# Mutating a helical minibinder against an Acidocella acetyltransferase domain

The starting design is a 71-residue helical minibinder, and its target is an N-acetyltransferase domain-containing protein from an unclassified Acidocella.

Target sequence: MTKPSPANIAIIECRADTPDFDECFAIRLEVFVQEQKVPLAEERDTLDGAARHFLARLDNQPVATARLLTLPDGYARIGRVAVLAAYRGSGIGAKLMRHIETITPAHTIILDAQLQAMKFYASLGYQEAGEIFLEAGIAHREMRKNRLFST

Starting binder: DPEREVELKMYNFVLRHPERAPNLEDDPEFRREVRRYMRRYGLAAAGDDTDGAIRALARRLRAWLRALLAQ

Structure prediction before any mutation:
């Protein structure tokens, strides 16, 4: 018996200025700029060149992306988390987040959650860690996951 | 560590507004936010000691952002 076909989700890491990053950014444009009406100038920032980017493909179709920034003293920040609308609710976002969590050695991971996504991040073990704030007209709250990997 | 918590909150400020980094020490919003977090975490300092703490933090945050963007 062959194994049931796992969801054909492949997650790769890439850097800015690679063709894979163009696909990451295309997903960000569709989700943040087109769907959520974030101005393009606010979506494109200078931190992409310093970040590690992740692209999820389902059956070779680019469907989700996120970026990871290293902070001092064992902290990291995940941002720009986007799943194309047609693929939400299927576990792709959770797989992407868990993959990145496996990759980073950070003891604490920080993100700014849009309020409607807070339950998703809570299900992954992130906890509220700040006040609500607006960015690009969208309400967010900082969330953190403390992993206690220090020794 | 209360000083670490203030610093972590202010990394977020700088990451959201990297264009403010050259003038953080004199940015009124940056200064207000640092004072707010210092009070929240029990680091309230009298008078001129607060200004020195703000300027030292601004220098660390600017140096860190510069290093991050140079990678």

Binder helix 1 lies across the target's strands. Its R4, E5 and K9 pair with target D73, R144 and E142, while L8 rests on target Y75 and N12 and L15 meet target R77. From helix 3, binder W64 covers target L71 and P72, and binder L68 and L69 reach the target helix bearing T46, L47 and A50.

All structures and binding effects here are computed, not measured. Each trial mutates the best design so far, the incumbent, and is compared with it.

## Trial 1: K9R and W64F

Carrying K9R and W64F, the modelled complex appears more stable than the starting one. R9 keeps the lysine's hydrogen bond to the target A129 backbone and its salt bridge with target E142, and still sits near the like-charged R144. F64 covers target L71 and P72 as tryptophan does, so a smaller ring seems sufficient.

Elsewhere, binder L8 picks up target I110, L15 picks up L71, and R16 trades packing on target E135 for a salt bridge with E142. Helix 1 may be seating better, though neither mutation can be credited alone. Both carry forward.

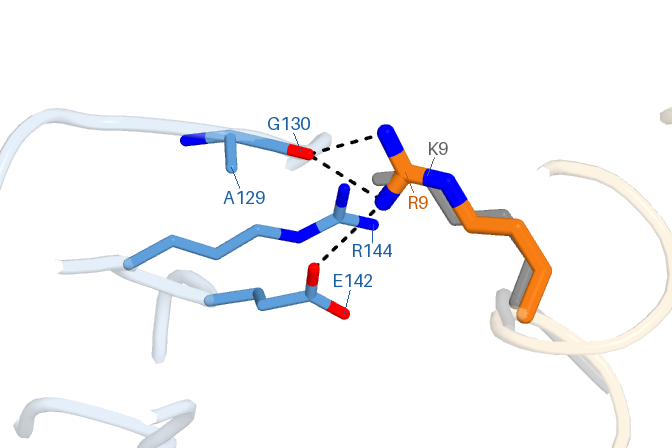
K9R beside target A129, G130, E142 and R144, with the old side chain in gray, the new in orange and target residues in blue. In every panel, a dashed line is a polar contact in that particular model; the text counts only contacts that most of the models share.

## Trial 2: L8R, N12S, L68F and A70E

Here is the call for L8R, N12S, L68F and A70E: predicted binding is sharply down. The variant has no reliable placement, so only the old contacts offer clues. Binder L8 lies on target Y75 and I110, a greasy spot that plausibly suits arginine poorly. Binder N12 hydrogen-bonds to target R77 and E142, L68 rests on target A50 and L69, and A70 has no lasting contact. The cause cannot be isolated, and the incumbent stays.

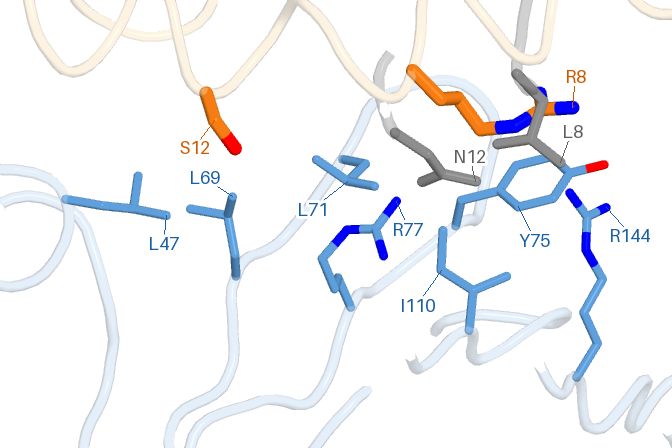
L8R and N12S with nearby target residues, including Y75, R77 and I110.

## Trial 3: E5I and L15P

In the prediction, E5I and L15P hurt binding badly. No dependable pose emerges. Isoleucine cannot replace the salt bridge from binder E5 to target R144. Proline removes the leucine lying against target L47, L71 and R77, and also lacks the backbone NH a helix needs, so it may distort helix 1. Neither is kept.

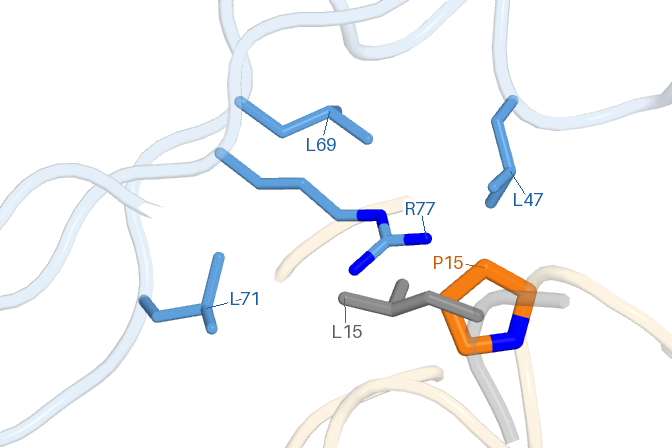
L15P overlaid on the earlier design's pose, near target L47, L69, L71 and R77.

## Trial 4: Y11R and F64Y

With Y11R and F64Y, the modelled complex seems more tightly bound. The contacts do not readily explain it. R11 gives up the tyrosine's packing on target P72 with no steady replacement, and Y64 keeps P72 but leaves target L71.

Binder L68 shifts from target A50 toward L71, and binder Q71 gains a hydrogen bond to the target T70 backbone. Meanwhile, binder E5 loses target R144 and L8 loses I110. Both mutations enter the incumbent.

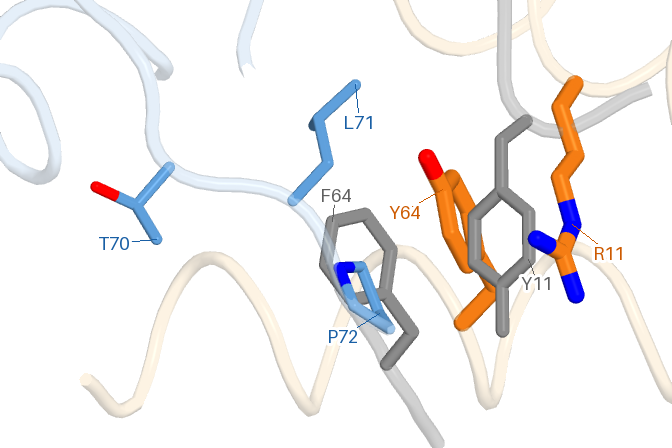
F64Y and Y11R beside target T70, L71 and P72.

## Trial 5: R9M, L15F and R40Y

Carrying R9M, L15F and R40Y, the complex is predicted to be far less stable than the incumbent. Its arrangement is too uncertain to read. Methionine cannot donate R9's side-chain hydrogen bond to the target A129 backbone, and tyrosine lacks the charge that pairs R40, on helix 2, with target E131. Phenylalanine may also crowd the space L15 fills against target L71 and R77. All are dropped.

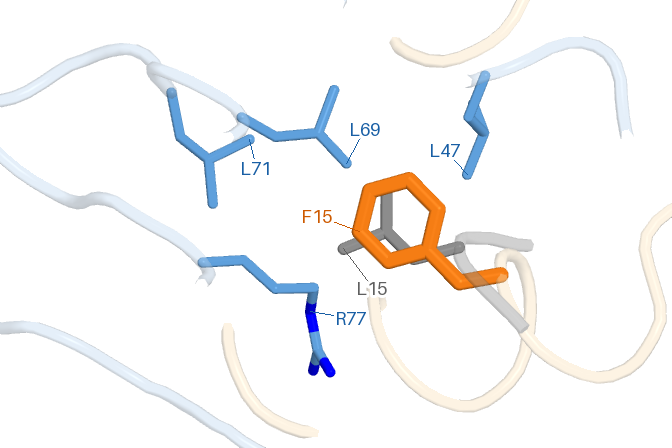
L15F among target L47, L69, L71 and R77.

## Trial 6: L15I, R40I and L68M

For L15I, R40I and L68M, predicted binding is well down. No trustworthy pose is found. Isoleucine at 15 stays hydrophobic but branches next to the backbone, which may fit target L71 and R77 less well. R40I removes the charge facing target E131, and L68M puts a more flexible chain where leucine meets target L71. Any of these could contribute, and the incumbent holds.

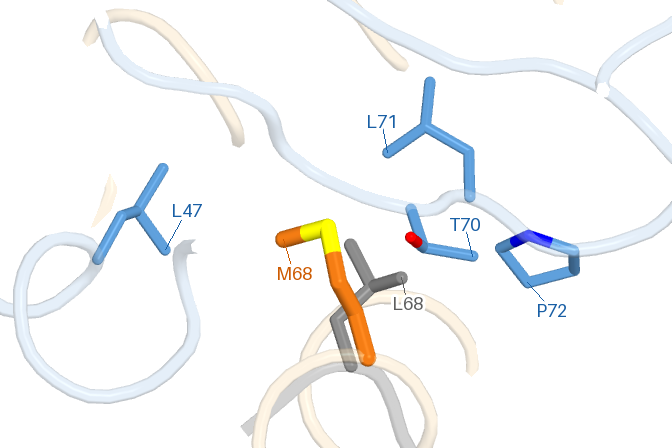
L68M near target L47, T70, L71 and P72.

## Trial 7: R16F and L69H

R16F and L69H together do heavy damage to predicted binding. The binder has no convincing position on the target. Its R16 normally lies on target F133 and pairs with D112, despite the nearby positive R77. Phenylalanine could supply packing but no charge. Histidine, in turn, makes the contact between binder L69 and target L47 more polar. Both are discarded.

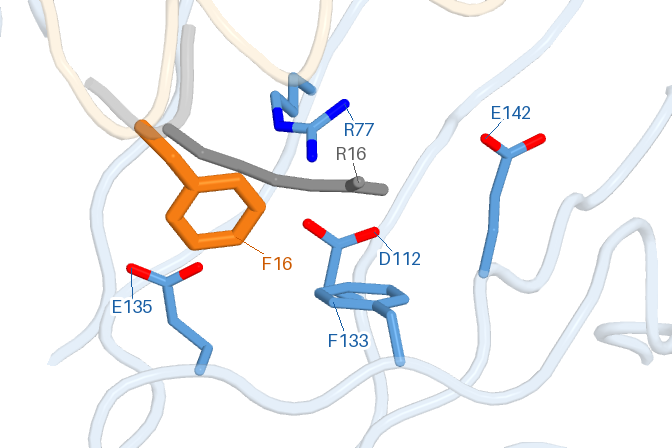
R16F placed on the earlier design's pose, with target R77, D112, F133, E135 and E142.

## Trial 8: R40A, L68M and L69P

With R40A, L68M and L69P, the predicted complex seems much more loosely bound. The pose is unresolved. Alanine cannot bridge to target E131, and both helix 3 leucines that meet target L71 and L47 are replaced. Proline may also fray the end of that helix. Nothing carries forward.

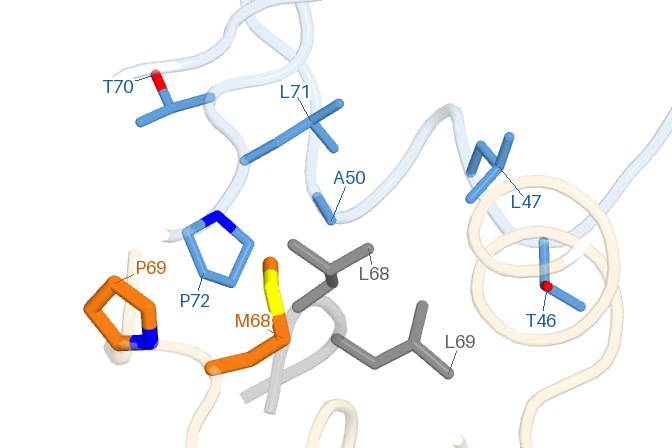
L68M and L69P near target T46, L47, A50, T70, L71 and P72.

## Trial 9: R9Q and L15M

Carrying R9Q and L15M, the modelled complex appears far less stable than the incumbent. Q9 only grazes target A129, E142 and R144, and the backbone hydrogen bond is gone. M15 keeps target L71 and R77 and adds L47, while binder P18 loses its hold on L47.

The shorter, neutral glutamine looks like a poor stand-in for arginine, but methionine may also be displacing its neighbor. The incumbent is unchanged.

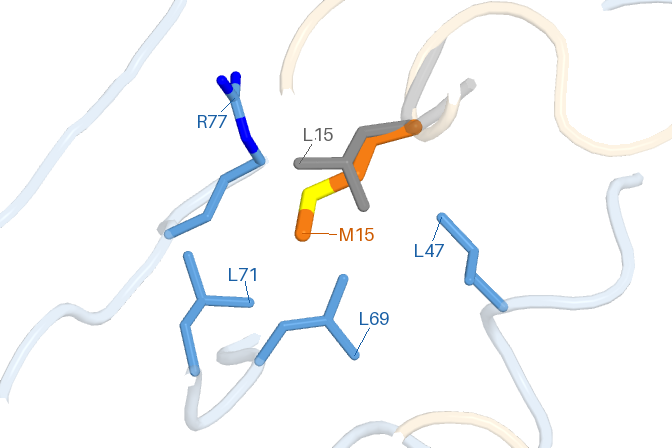
L15M beside target L47, L69, L71 and R77.

## Trial 10: P18Q, L68M and Q71E

The call for P18Q, L68M and Q71E is a steep fall in predicted binding. The variant cannot be placed with confidence. Binder P18, in the loop after helix 1, rests on target D45 and L47, and glutamine would be more flexible and polar there. Glutamate lacks the side-chain donor that binder Q71 could offer the target T70 backbone. L68M again alters the contact with target L71, but its own effect remains unknown. None is retained.

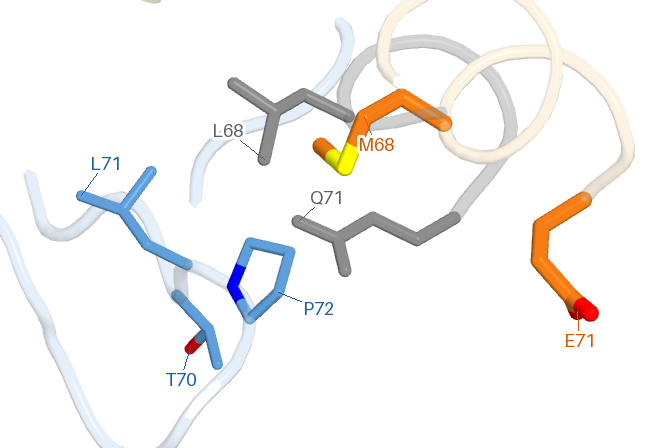
L68M and Q71E alongside target T70, L71 and P72.

## Trial 11: N12S and R36K

N12S and R36K help binding in the prediction. S12 preserves the hydrogen bonds to target R77 and E142, and K36, on helix 2, preserves the salt bridge with target E131. Binder L15 adds contact with target L69, perhaps because the smaller serine lets helix 1 settle closer.

Both are kept. Serine is evidently tolerated in this setting, which suggests that the other mutations drive the loss in trial 2.

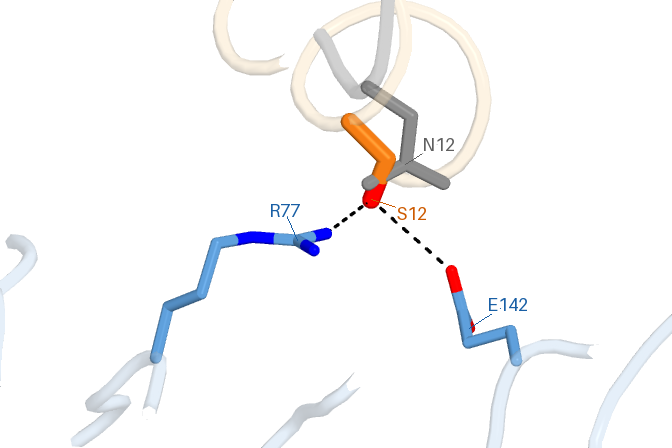
N12S with target R77 and E142.

## Trial 12: R4K and L8I

With R4K and L8I, the modelled complex seems more loosely bound. K4 still pairs with target D73 and I8 still rests on target Y75, so the contacts leave the decline unexplained. The incumbent stands.

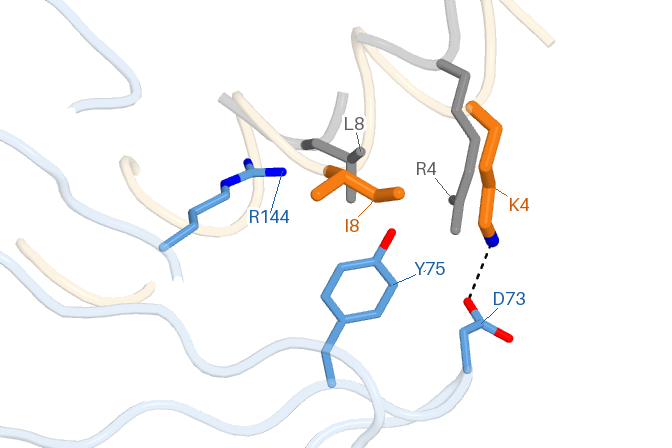
L8I and R4K near target D73, Y75 and R144.

## Trial 13: R4Q, R11K, S12N and Q71S

Carrying R4Q, R11K, S12N and Q71S, the predicted complex appears less stable than the incumbent. In that incumbent, both R4 and R11 form salt bridges with target D73, whereas neither Q4 nor K11 holds a steady contact. N12 keeps the hydrogen bonds to target R77 and E142, and S71 loses a marginal contact with target T70.

Binder L8 also comes off target Y75, and L15 off target L69. Leaving D73 unpartnered plausibly loosens this end of helix 1. The set is dropped.

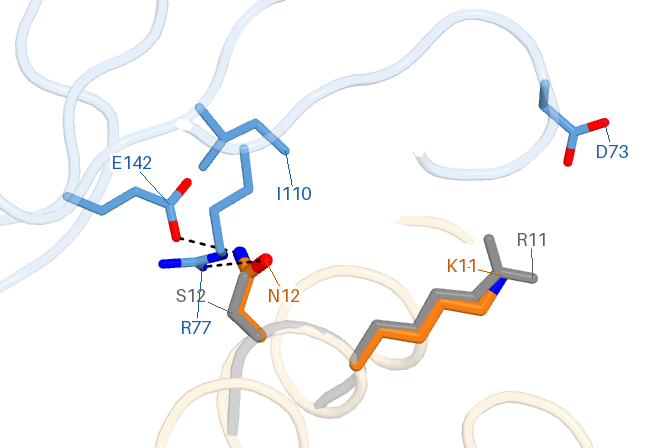
S12N and R11K with target D73, R77, I110 and E142.

## Trial 14: R4K, L8I, M10A and Y64F

For R4K, L8I, M10A and Y64F, predicted binding is up. K4 and I8 keep target D73 and Y75, and position 10 has no steady target contact before or after. F64 regains target L71 alongside P72. Binder R11 adds a hydrogen bond to the P72 backbone, while L15 loses target L69.

R4K and L8I alone lose against this same incumbent in trial 12, so the turnaround comes from adding M10A, Y64F or both. Alanine may steady helix 1, and phenylalanine may sit better on the nonpolar patch, although tyrosine is part of the gain in trial 4. All four carry forward.

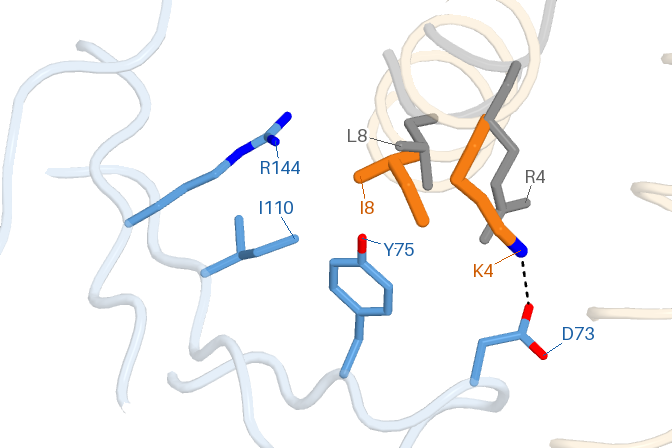
L8I and R4K beside target D73, Y75, I110 and R144.

## Trial 15: R16G, L65V, L68A and L69V

R16G, L65V, L68A and L69V are predicted to hurt binding severely. No credible pose remains. Glycine strips away R16's salt bridges with target D112 and E142 and its packing on F133. On helix 3, smaller side chains replace binder L65, which only brushes target L47, L68, which meets target L71, and L69, which covers target T46 and L47. The combined loss of surface is a likely cause, and the incumbent stays.

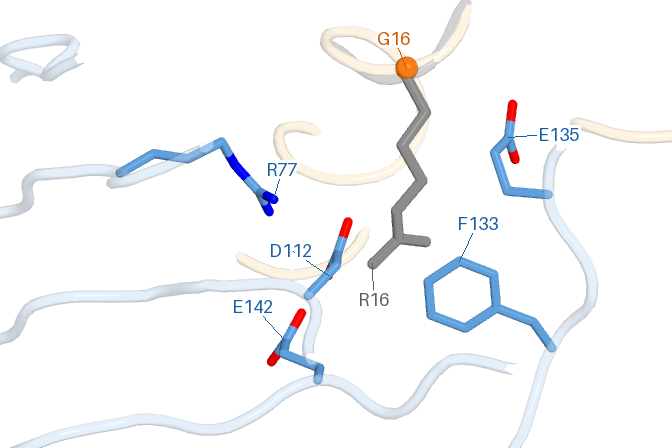
R16G superimposed on the earlier design's pose, near target R77, D112, F133, E135 and E142.

## Trial 16: V14L, A46E and L68Y

With V14L, A46E and L68Y, the modelled complex seems more tightly bound. Binder positions 14 and 46 have no steady target contact in either form. Where L68 meets only target L71, Y68 spreads over target A50, L69, T70 and L71 and hydrogen-bonds to the T70 backbone.

Binder K4, R11 and R16 gain packing on target D73, L71 and D112, respectively. R11 loses its polar links to target P72 and D73, and S12 loses target E142. Tyrosine's ring and hydroxyl offer the most visible explanation, but no variant isolates it. All three are kept.

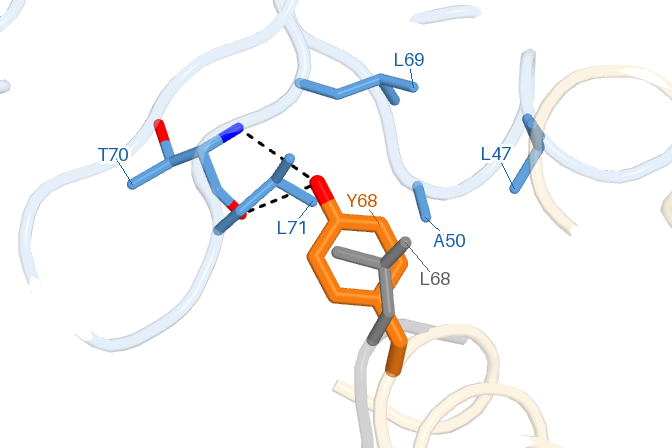
L68Y among target L47, A50, L69, T70 and L71.

## The resulting design

The trial 16 design is the best overall, with a confidently modelled interface and far better predicted binding than the start. It carries R4K, L8I, K9R, M10A, Y11R, N12S, V14L, R36K, A46E, W64F and L68Y.

Final binder: DPEKEVEIRARSFLLRHPERAPNLEDDPEFRREVRKYMRRYGLAAEGDDTDGAIRALARRLRAFLRAYLAQ

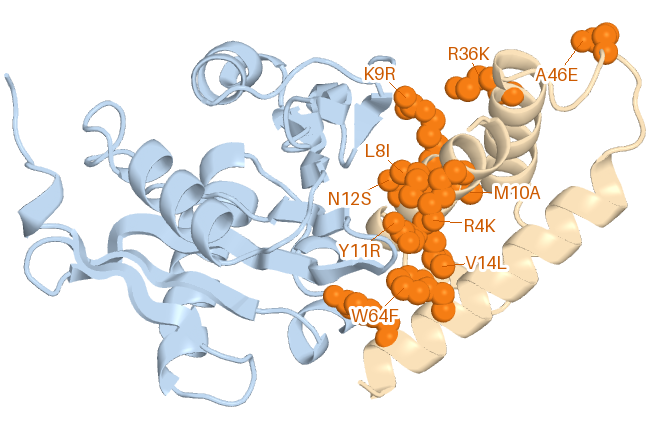
The final complex, with the target in pale blue, the binder in pale orange and side chains that differ from the start as orange spheres.

## What this target wants

The predictions favor hydrophobic cover over target L47, L69, L71 and P72. The binder supplies it with leucines at 15 and 69, proline at 18, an aromatic ring at 64 and a tyrosine at 68 that also bonds to the target backbone. An aliphatic side chain at binder position 8 suits target Y75.

Around that patch, they favor positive binder residues at 4 for target D73, at 9 for E142 and the A129 backbone, at 16 for D112 and E142, and at 36 and 40 for E131. A small polar residue at binder position 12 serves target R77, and binder E5 pairs with target R144, though that bridge comes and goes.

The predictions disfavor variants that neutralize those positive residues, replace binder L15 or L69, put proline into a helix or shrink the helix 3 leucines together. These warnings all come from combined mutations, so they are firmer for the combinations than for any single position.